# Substitutions in an antibody Fv modelled against a BPL/LPL catalytic domain-containing protein

The starting design was an antibody Fv set against a BPL/LPL catalytic domain-containing protein, possibly a single domain of it. Every structure and outcome here came from computational prediction, not from an assay.

Target: MIITTIKPYSLEEIKKLKEEFGLYIKTVIDIKKKICSAGMKLHFEGEQILISQESDQINIWGGGVDLQTKTIDFNAIINIRPRDNNRTNVIQDPKIQVEYEKLTKHFFKEIL

Starting Fv: VH: EVQLQQSGPVLVKPGASVKISCKASGYNLDNYVMHWVRQSNGKSLEWIGRIVPLLDKPSYKHNFKDKASLTVDKSSSTAYMELHSLTSEDSAVYYCARFDFDYWGQGTTLTVSS VL: QAVVTQESALTTSPGETVTLTCRSSTGLRKTSYRVNWVQEKPDHLFTGLIAGTSERLPGVPARFSGSLIGDKAALTITGAQTEDEAIYFCALWKKGLYVFGGGTKLTVL

Modelled complex:
């Protein structure tokens, strides 16, 4: 179950995500339009949903939330884009990583 | 199974307005752009516009900006197109279609007759 | 505005390879356009075939493929079948707008 939103996730939505995926929730964020998809088996699925809403791929980045440690993860295979100077699955640009972290905290503010 | 179910055929007089519905099932309406397209006389397709349901944000081809109004009701998973100031030249079959045009409604025949 | 042109009609036979083309009056640049292909069968049955110029949509038979050939988008049917008799539309995405071609009537004899 993928939940896509422009508002912080509710406790009920986070509960549903936790029931399906356990303590690690994958996220994909359009950092320009500030849209978040959460609760996918593969980050590619979240990326495709954002593209289906006219997000530009250059603004789409992936990561996750560890619900046990309450930490933010910046790893996703969709982050690998050598032509944009991201050569690993980690978000490498510090400005992008800061924005991704800020948005993740906003969307999951009920539990972070 | 993804389905787009449109409202039934409409016969109206010139100058009227009509609202066509498109009920989405088998997926989350908020996740996909919804397009609206018309086909006149079984010929070419005209793209009217699209709505981003999550953002409630429509956009229209220039010649339809004053003709069409696109909305969504997220609670009923239904997209709507209202057509204004109808003339006989607006007689056509109107379709909703999901992003990438992968799934289409069955069409709504609009007849504008004097 | 861009004008999108397709062949009005093509005829093929079962087992043959046929290519339908889609051309923009403003030209197709490799990174500027996304091309969709849609099939209309009798009784107004519309189905998507190709998105993103070359991505086959789920459930679409492998004989359908999309590509760019020079300055044209192409839909190729490798080993046409009688049920492929239909009208095929291309749609070009640019700057938040779609423009449909006039459609190609494919006859399979």
């Amino acid at each position: 179950m993928i939940i896509t939103t422009i508002k912080p996730y509710s406790l009920e939505e986070i509960k549903k995500l936790k029931e399906e995926f356990g303590l690690y929730i994958k996220t994909v964020i359009d950092i320009k339009k500030k849209i978040c998809s959460a609760g996918m088996k593969l980050h590619f699925e979240g990326e495709q949903i954002l593209i289906s809403q006219e997000s530009d791929q250059i603004n789409i980045w992936g990561g996750g939330v560890d619900l046990q440690t309450k930490t933010i993860d910046f790893n996703a295979i969709i982050n690998i884009r050598p032509r944009d100077n991201n050569r690993t699955n980690v978000i490498q640009d510090p400005k992008i990583q800061v924005e991704y972290e800020k948005l993740t905290k906003h969307f999951f503010k009920e539990i972070l | 199974e993804v389905q787009l179910q449109q409202s039934g055929p409409v016969l109206v007089k010139p100058g009227a307005s009509v609202k066509i519905s498109c009920k989405a099932s088998g997926y989350n309406l908020d996740n996909y752009v919804m397009h609206w397209v018309r086909q006149s006389n079984g010929k070419s397709l005209e793209w009217i516009g699209r709505i981003v349901p999550l953002l409630d944000k429509p956009s229209y081809k220039h010649n339809f900006k004053d003709k069409a109004s696109l909305t969504v009701d997220k609670s009923s998973s239904t997209a709507y197109m209202e057509l204004h100031s109808l003339t006989s030249e607006d007689s056509a079959v109107y379709y909703c279609a999901r992003f990438d045009f992968d799934y289409w409604g069955q069409g709504t025949t609009l007849t504008v007759s004097s | 505005q861009a004008v999108v042109t397709q062949e009005s009609a093509l005829t093929t036979s079962p087992g043959e390879t046929v290519t339908l083309t889609c051309r923009s009056s403003t030209g197709l640049r490799k990174t500027s356009y996304r091309v969709n292909w849609v099939q209309e069968k009798p009784d107004h049955l519309f189905t998507g075939l190709i998105a993103g110029t070359s991505e086959r949509l789920p459930g679409v038979p492998a004989r359908f493929s999309g590509s760019l050939i020079g300055d044209k988008a192409a839909l190729t049917i490798t080993g046409a079948q009688t049920e492929d008799e239909a009208i095929y539309f291309c749609a070009l995405w640019k700057k938040g707008l779609y423009v449909f071609g006039g459609g190609t009537k494919l006859t399979v004899l």

Numbering runs sequentially along each chain, and residues given without a chain name belong to the target.

The heavy chain held the starting pose. In CDR-H1, heavy-chain Asn31 hydrogen-bonded to Thr4 and touched Ile49, while heavy-chain Tyr32 and Val33 met Ser52. In CDR-H2, heavy-chain Arg50 formed a salt bridge with Glu54, and heavy-chain Leu54 and Leu55 covered the strand and loop from Thr4 to Ile6. Heavy-chain Phe99, in CDR-H3, rested on helical Ile51 and Ser52.

Each variant was built on, and compared with, the best design so far, called the template.

## 1. Heavy-chain V52L and D100T

Heavy-chain Val52 only grazed Gln53 and Glu54, and heavy-chain Asp100 had no steady partner. The variant was predicted to bind far more tightly and became the template.

The longer leucine packed against both target residues, while the threonine made no lasting contact. CDR-H1 gained hydrogen bonds to Ile2 and Gln53 but lost some contact with Ser52. Better filling may have helped, although neither substitution was tested alone.

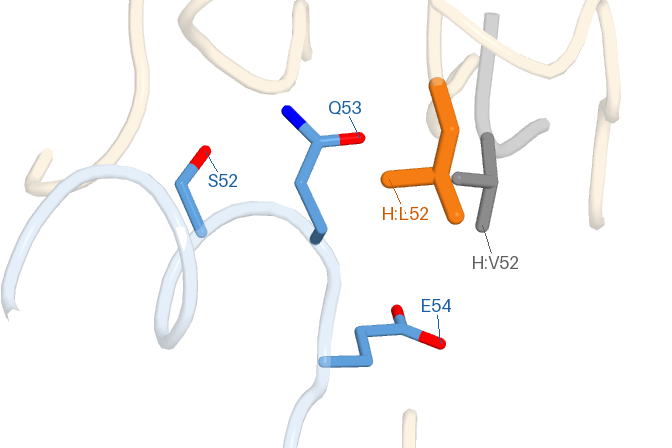
Heavy-chain V52L beside target Ser52, Gln53 and Glu54, with the old side chain gray, the new one orange and target residues blue. Only one of the repeated predictions is pictured each time, with dashes for its possible hydrogen bonds; a bond that most other predictions lack is treated as absent in the text.

## 2. Heavy-chain N31L and Y32R

Heavy-chain Asn31 hydrogen-bonded to Ile2, Thr4 and Gln53, and both it and heavy-chain Tyr32 touched Ile49. Against the template, the variant lost heavily on predicted affinity.

No reliable pose emerged. Leucine cannot reproduce an amide's hydrogen bonds, and arginine brought charge toward hydrophobic Ile49; either could have been responsible.

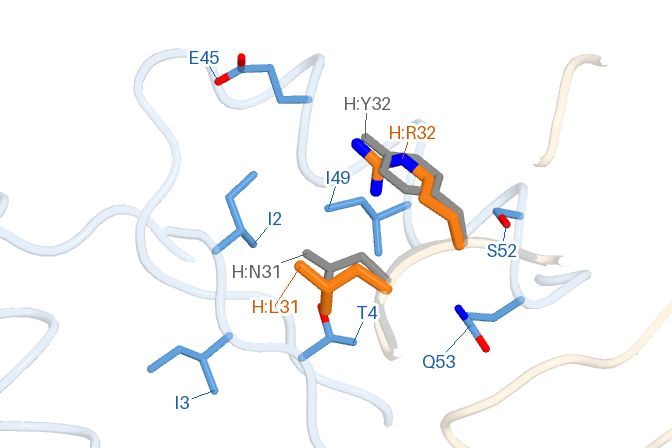
Heavy-chain N31L and Y32R laid onto the template's pose, near target Ile2, Thr4 and Ile49.

## 3. Heavy-chain N28Y and F99G

Heavy-chain Asn28 touched Met1 and bonded to the Ile2 backbone; heavy-chain Phe99 lay against Gln48, Ile51 and Ser52. The outcome for modelled engagement was a large loss.

The tyrosine rested on Ile3 without that bond, and the glycine merely brushed Ser52. Heavy-chain Val33 also lost its bond to Ser52. The cost could not be divided between the substitutions.

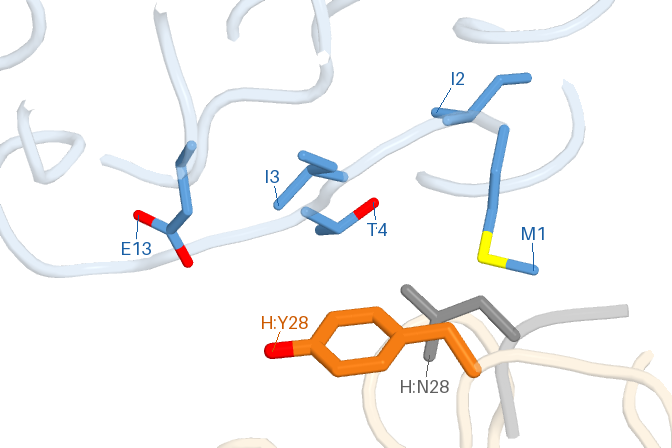
Heavy-chain N28Y beside target Met1, Ile2 and Ile3.

## 4. Heavy-chain Y27G and F99I

Heavy-chain Tyr27, in CDR-H1, skimmed Met1, while heavy-chain Phe99 lay on the helix. The pair left the predicted hold much looser.

The Fv adopted a different pose, with the isoleucine against Glu45 and Gln48 and the glycine unengaged. Removing the tyrosine may have loosened its loop, or the branched isoleucine may have fitted the original site poorly.

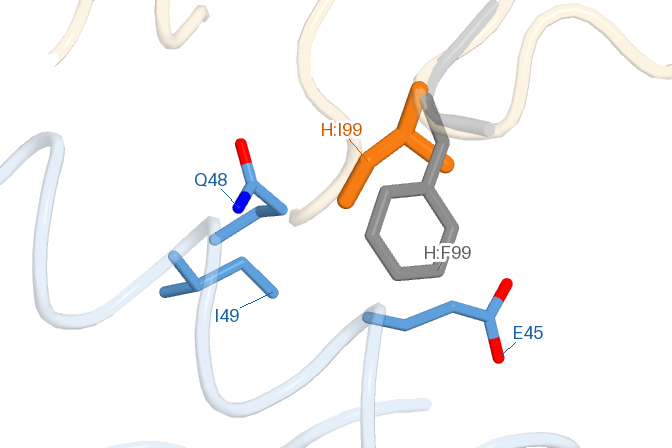
Heavy-chain F99I near target Glu45, Gln48 and Ile49, with the template laid onto the variant's pose.

## 5. Heavy-chain Y27W, N31H and Y32L; light-chain R34L

Heavy-chain Tyr27 grazed Met1, heavy-chain Asn31 supplied hydrogen bonds, and heavy-chain Tyr32 touched Ile49. Light-chain Arg34, in CDR-L1, just reached Ile51. Swapping in all four gave a much weaker predicted binder.

The model found no convincing placement. Histidine might not reproduce the asparagine's bonding geometry, but the other substitutions were also suspects.

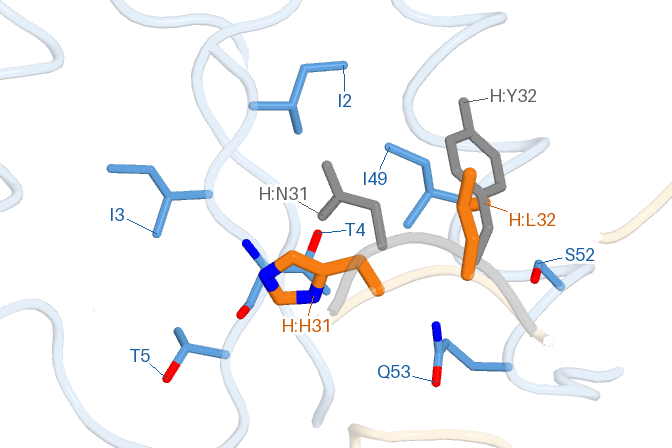
Heavy-chain N31H and Y32L laid onto the template's pose, near target Ile2, Thr4 and Ile49.

## 6. Heavy-chain Y32F

The ring of heavy-chain Tyr32 leaned on Ile49. This variant was predicted to bind more tightly and became the template.

Phenylalanine kept the contact. Only a hydroxyl had gone, which suggested that a wholly nonpolar ring better suited this hydrophobic spot.

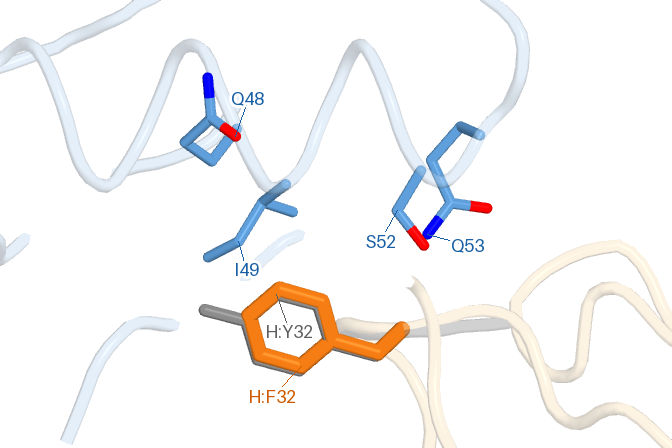
Heavy-chain Y32F beside target Gln48, Ile49 and Ser52.

## 7. Heavy-chain L52N and F99V

Heavy-chain Leu52 met Gln53 and Glu54, and heavy-chain Phe99 covered Gln48, Ile51 and Ser52. The variant fell far behind the template on predicted affinity.

Its pose was uncertain. Packing may have suffered at both sites, one now polar and the other smaller and branched.

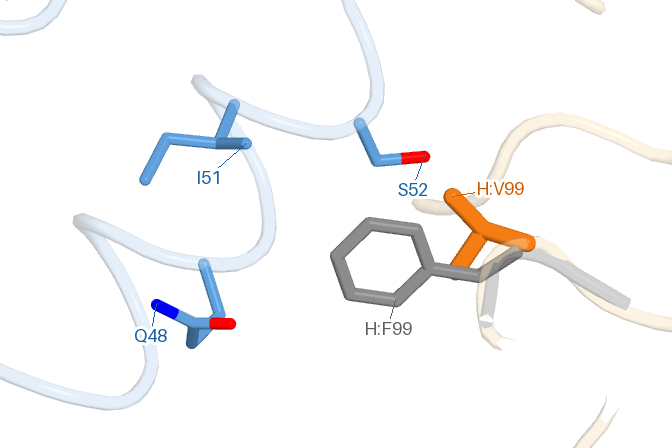
Heavy-chain F99V laid onto the template's pose, near target Gln48, Ile51 and Ser52.

## 8. Heavy-chain V33A

Heavy-chain Val33 bonded to Ser52 through its backbone. The result for computed engagement was a loss.

Alanine kept the bond, so the contacts offered no explanation. The two missing methyl groups may have supported this template's loops.

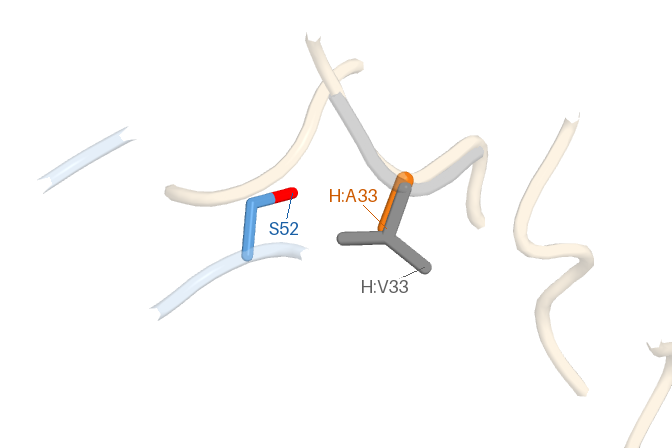
Heavy-chain V33A beside target Ser52.

## 9. Heavy-chain Y27P and L55E

Heavy-chain Tyr27 brushed Met1, and heavy-chain Leu55 rested on Ile6. These substitutions left the modelled hold far looser.

No dependable pose remained. A carboxylate would be a poor partner for Ile6, and proline might have distorted CDR-H1.

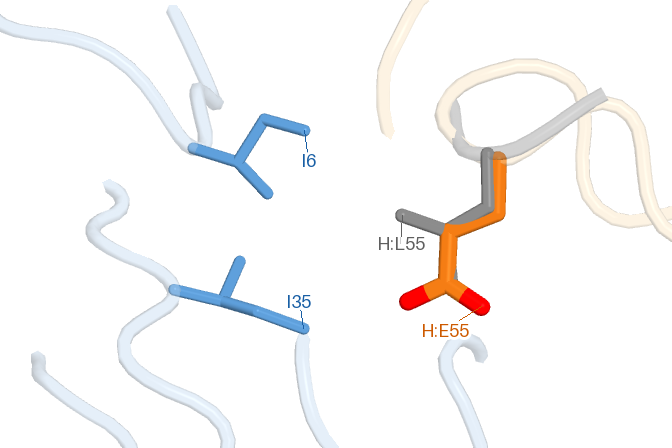
Heavy-chain L55E laid onto the template's pose, near target Ile6 and Ile35.

## 10. Heavy-chain Y27F, N31F, L52M and L54Q

Heavy-chain Tyr27 grazed Met1 and heavy-chain Asn31 bonded to Ile2, Thr4 and Gln53. Heavy-chain Leu52 touched Gln53 and Glu54; heavy-chain Leu54 touched Thr4 and Gln53. The exchange produced a far weaker predicted binder.

The Fv could not be placed reliably. Losing the asparagine's side-chain bonds was again a plausible cause, though not an isolated one.

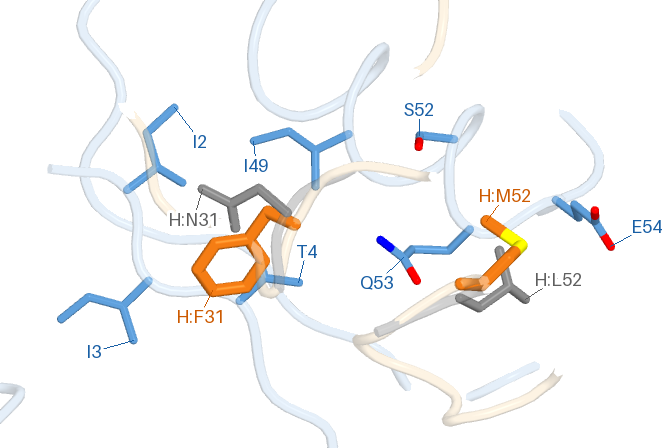
Heavy-chain N31F and L52M laid onto the template's pose, near target Thr4, Ile49, Gln53 and Glu54.

## 11. Heavy-chain V33A and F99G; light-chain R56Y and G96K

Heavy-chain Val33 bonded to Ser52 and heavy-chain Phe99 covered the helix. Light-chain Arg56 (CDR-L2) and Gly96 (CDR-L3) lacked steady partners. The variant was predicted to bind more tightly and became the template.

The alanine now packed against Ser52 as well as bonding to it. The glycine, tyrosine and lysine lightly touched Ser52, Phe44 and Glu54, respectively. Light-chain Arg34 settled on Ile51, and heavy-chain Asn31 gained a bond to the Thr4 backbone, while heavy-chain Leu52 eased off Gln53.

V33A had lost alone and F99G alongside N28Y, so context evidently mattered. Together, the smaller residues may have let the helix sit closer, but the light-chain substitutions could also have contributed.

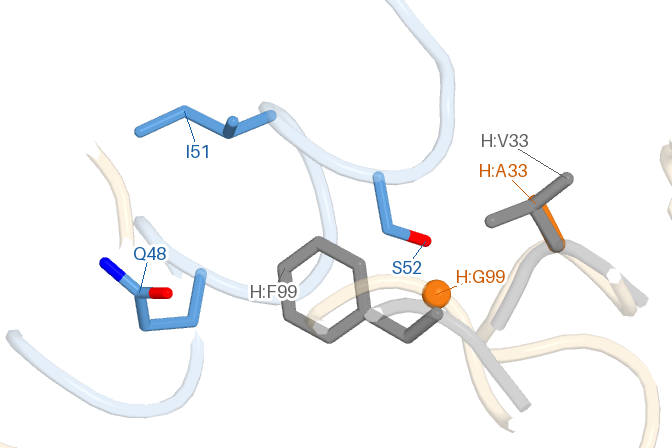
Heavy-chain F99G and V33A beside target Gln48, Ile51 and Ser52.

## 12. Heavy-chain L52M, L54I and G99L; light-chain E55D

Heavy-chain Leu52 and Gly99 grazed Ser52, and heavy-chain Leu54 met Thr4 and Gln53. Light-chain Glu55, in CDR-L2, touched Phe44 near the like-charged Glu47. Against the template, the variant lost badly on predicted affinity.

No credible pose was found. The new leucine might have crowded the helix, or the reshaped CDR-H2 might have fitted poorly.

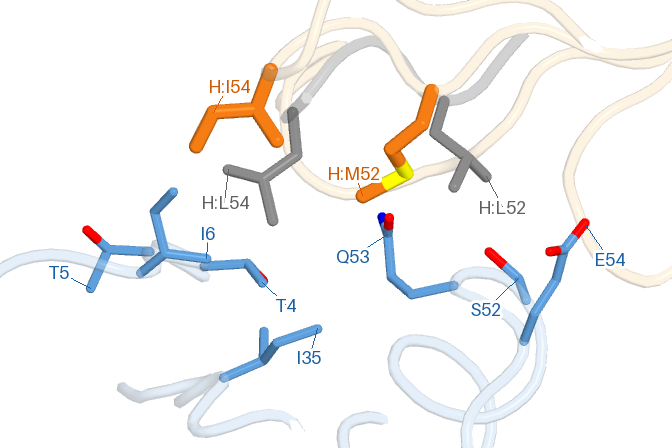
Heavy-chain L54I and L52M laid onto the template's pose, near target Thr4, Ile6, Gln53 and Glu54.

## 13. Light-chain E55D

Light-chain Glu55 lay on Phe44, close to Glu47. Shortening it brought essentially no change in modelled engagement, and the template was retained.

Aspartate kept the Phe44 contact and withdrew its charge from Glu47. That repulsion apparently mattered little, and the preceding loss probably involved the heavy-chain substitutions.

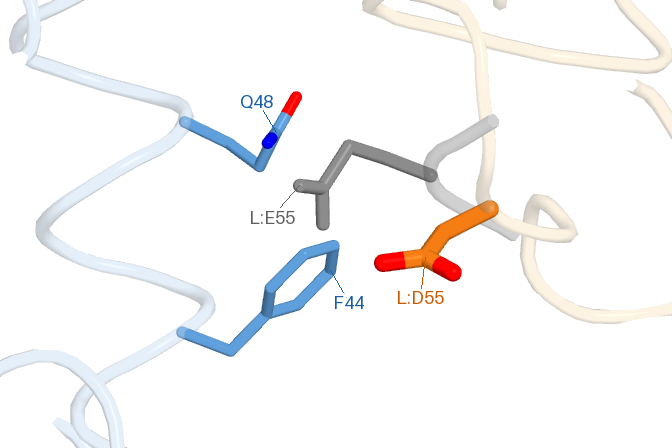
Light-chain E55D beside target Phe44 and Gln48.

## 14. Heavy-chain D30N and G99E; light-chain E55N and K94R

The backbone of heavy-chain Asp30 (CDR-H1) bonded to Gln53, and heavy-chain Gly99 skimmed Ser52. Light-chain Glu55 touched Phe44; light-chain Lys94 (CDR-L3) had no partner. The set left the predicted hold much looser.

The bond from heavy-chain position 30 survived, but heavy-chain Asn31 lost bonds to the Thr4 backbone and Gln53. Neither new light-chain residue engaged the target. The glutamate only grazed Ser52, and its uncompensated charge may have unsettled the fit.

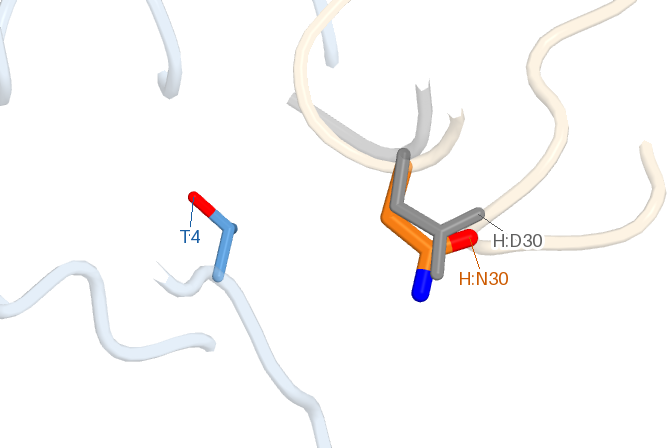
Heavy-chain D30N beside target Thr4.

## 15. Heavy-chain L52K; light-chain K30P, E55N and K95N

Heavy-chain Leu52 brushed Ser52 and Gln53. Light-chain Lys30 (CDR-L1) lay near the like-charged Arg83, light-chain Glu55 touched Phe44, and light-chain Lys95 (CDR-L3) was unengaged. Swapping in these four gave an about equally good predicted binder, so the template stayed.

The new lysine formed a salt bridge with Glu54 and bonded to the Gln53 backbone, but approached the target's positive Lys33. Both light-chain charge clashes disappeared, while heavy-chain Leu54 lost contact with Gln53. Gains and costs may have cancelled.

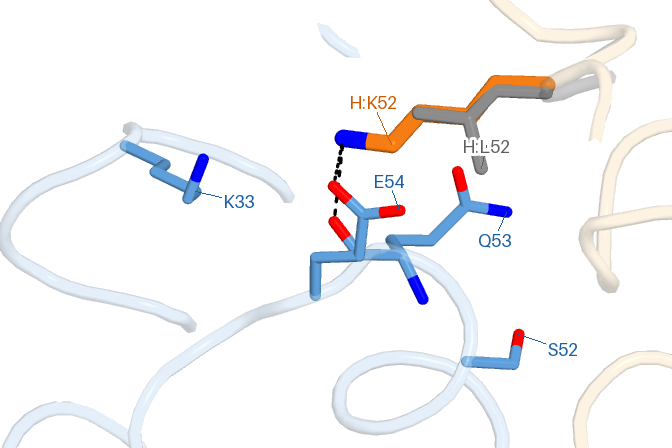
Heavy-chain L52K beside target Lys33, Gln53 and Glu54.

## The resulting design

Variant 11 was the best overall, with a confidently modelled interface and far stronger predicted binding than the start. It carried heavy-chain Y32F, V33A, V52L, F99G and D100T, with light-chain R56Y and G96K.

Final Fv: VH: EVQLQQSGPVLVKPGASVKISCKASGYNLDNFAMHWVRQSNGKSLEWIGRILPLLDKPSYKHNFKDKASLTVDKSSSTAYMELHSLTSEDSAVYYCARGTFDYWGQGTTLTVSS VL: QAVVTQESALTTSPGETVTLTCRSSTGLRKTSYRVNWVQEKPDHLFTGLIAGTSEYLPGVPARFSGSLIGDKAALTITGAQTEDEAIYFCALWKKKLYVFGGGTKLTVL

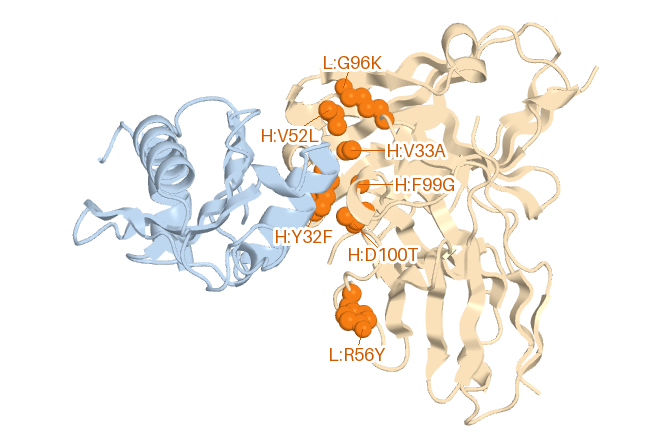
The final complex, with the target pale blue, the binder pale orange and side chains that differ from the start as orange spheres.

## What the target wants from a binder

The predictions favored small polar partners for the target's Ile2 and Thr4, supplied by heavy-chain Asn28 and Asn31. Ile49 preferred a nonpolar ring, heavy-chain Phe32, the only gain traced to a single substitution. Heavy-chain Leu54 and Leu55 provided aliphatic cover for Thr4, Gln53 and Ile6, and Glu54 kept its positive partner, heavy-chain Arg50. Heavy-chain position 52 accommodated leucine or, in one combination, lysine.

Near Ser52, the predictions favored heavy-chain Ala33 and Gly99 only within a set that included light-chain Tyr56 and Lys96; there, light-chain Arg34 covered Ile51. Easing peripheral charge clashes brought no evident gain.

The modelled losses, mostly from combined substitutions, argued against replacing heavy-chain Asn31 or Tyr27, placing charge against Ile6 or Ile49, shrinking heavy-chain Val33 alone, or refilling heavy-chain position 99 with leucine or glutamate.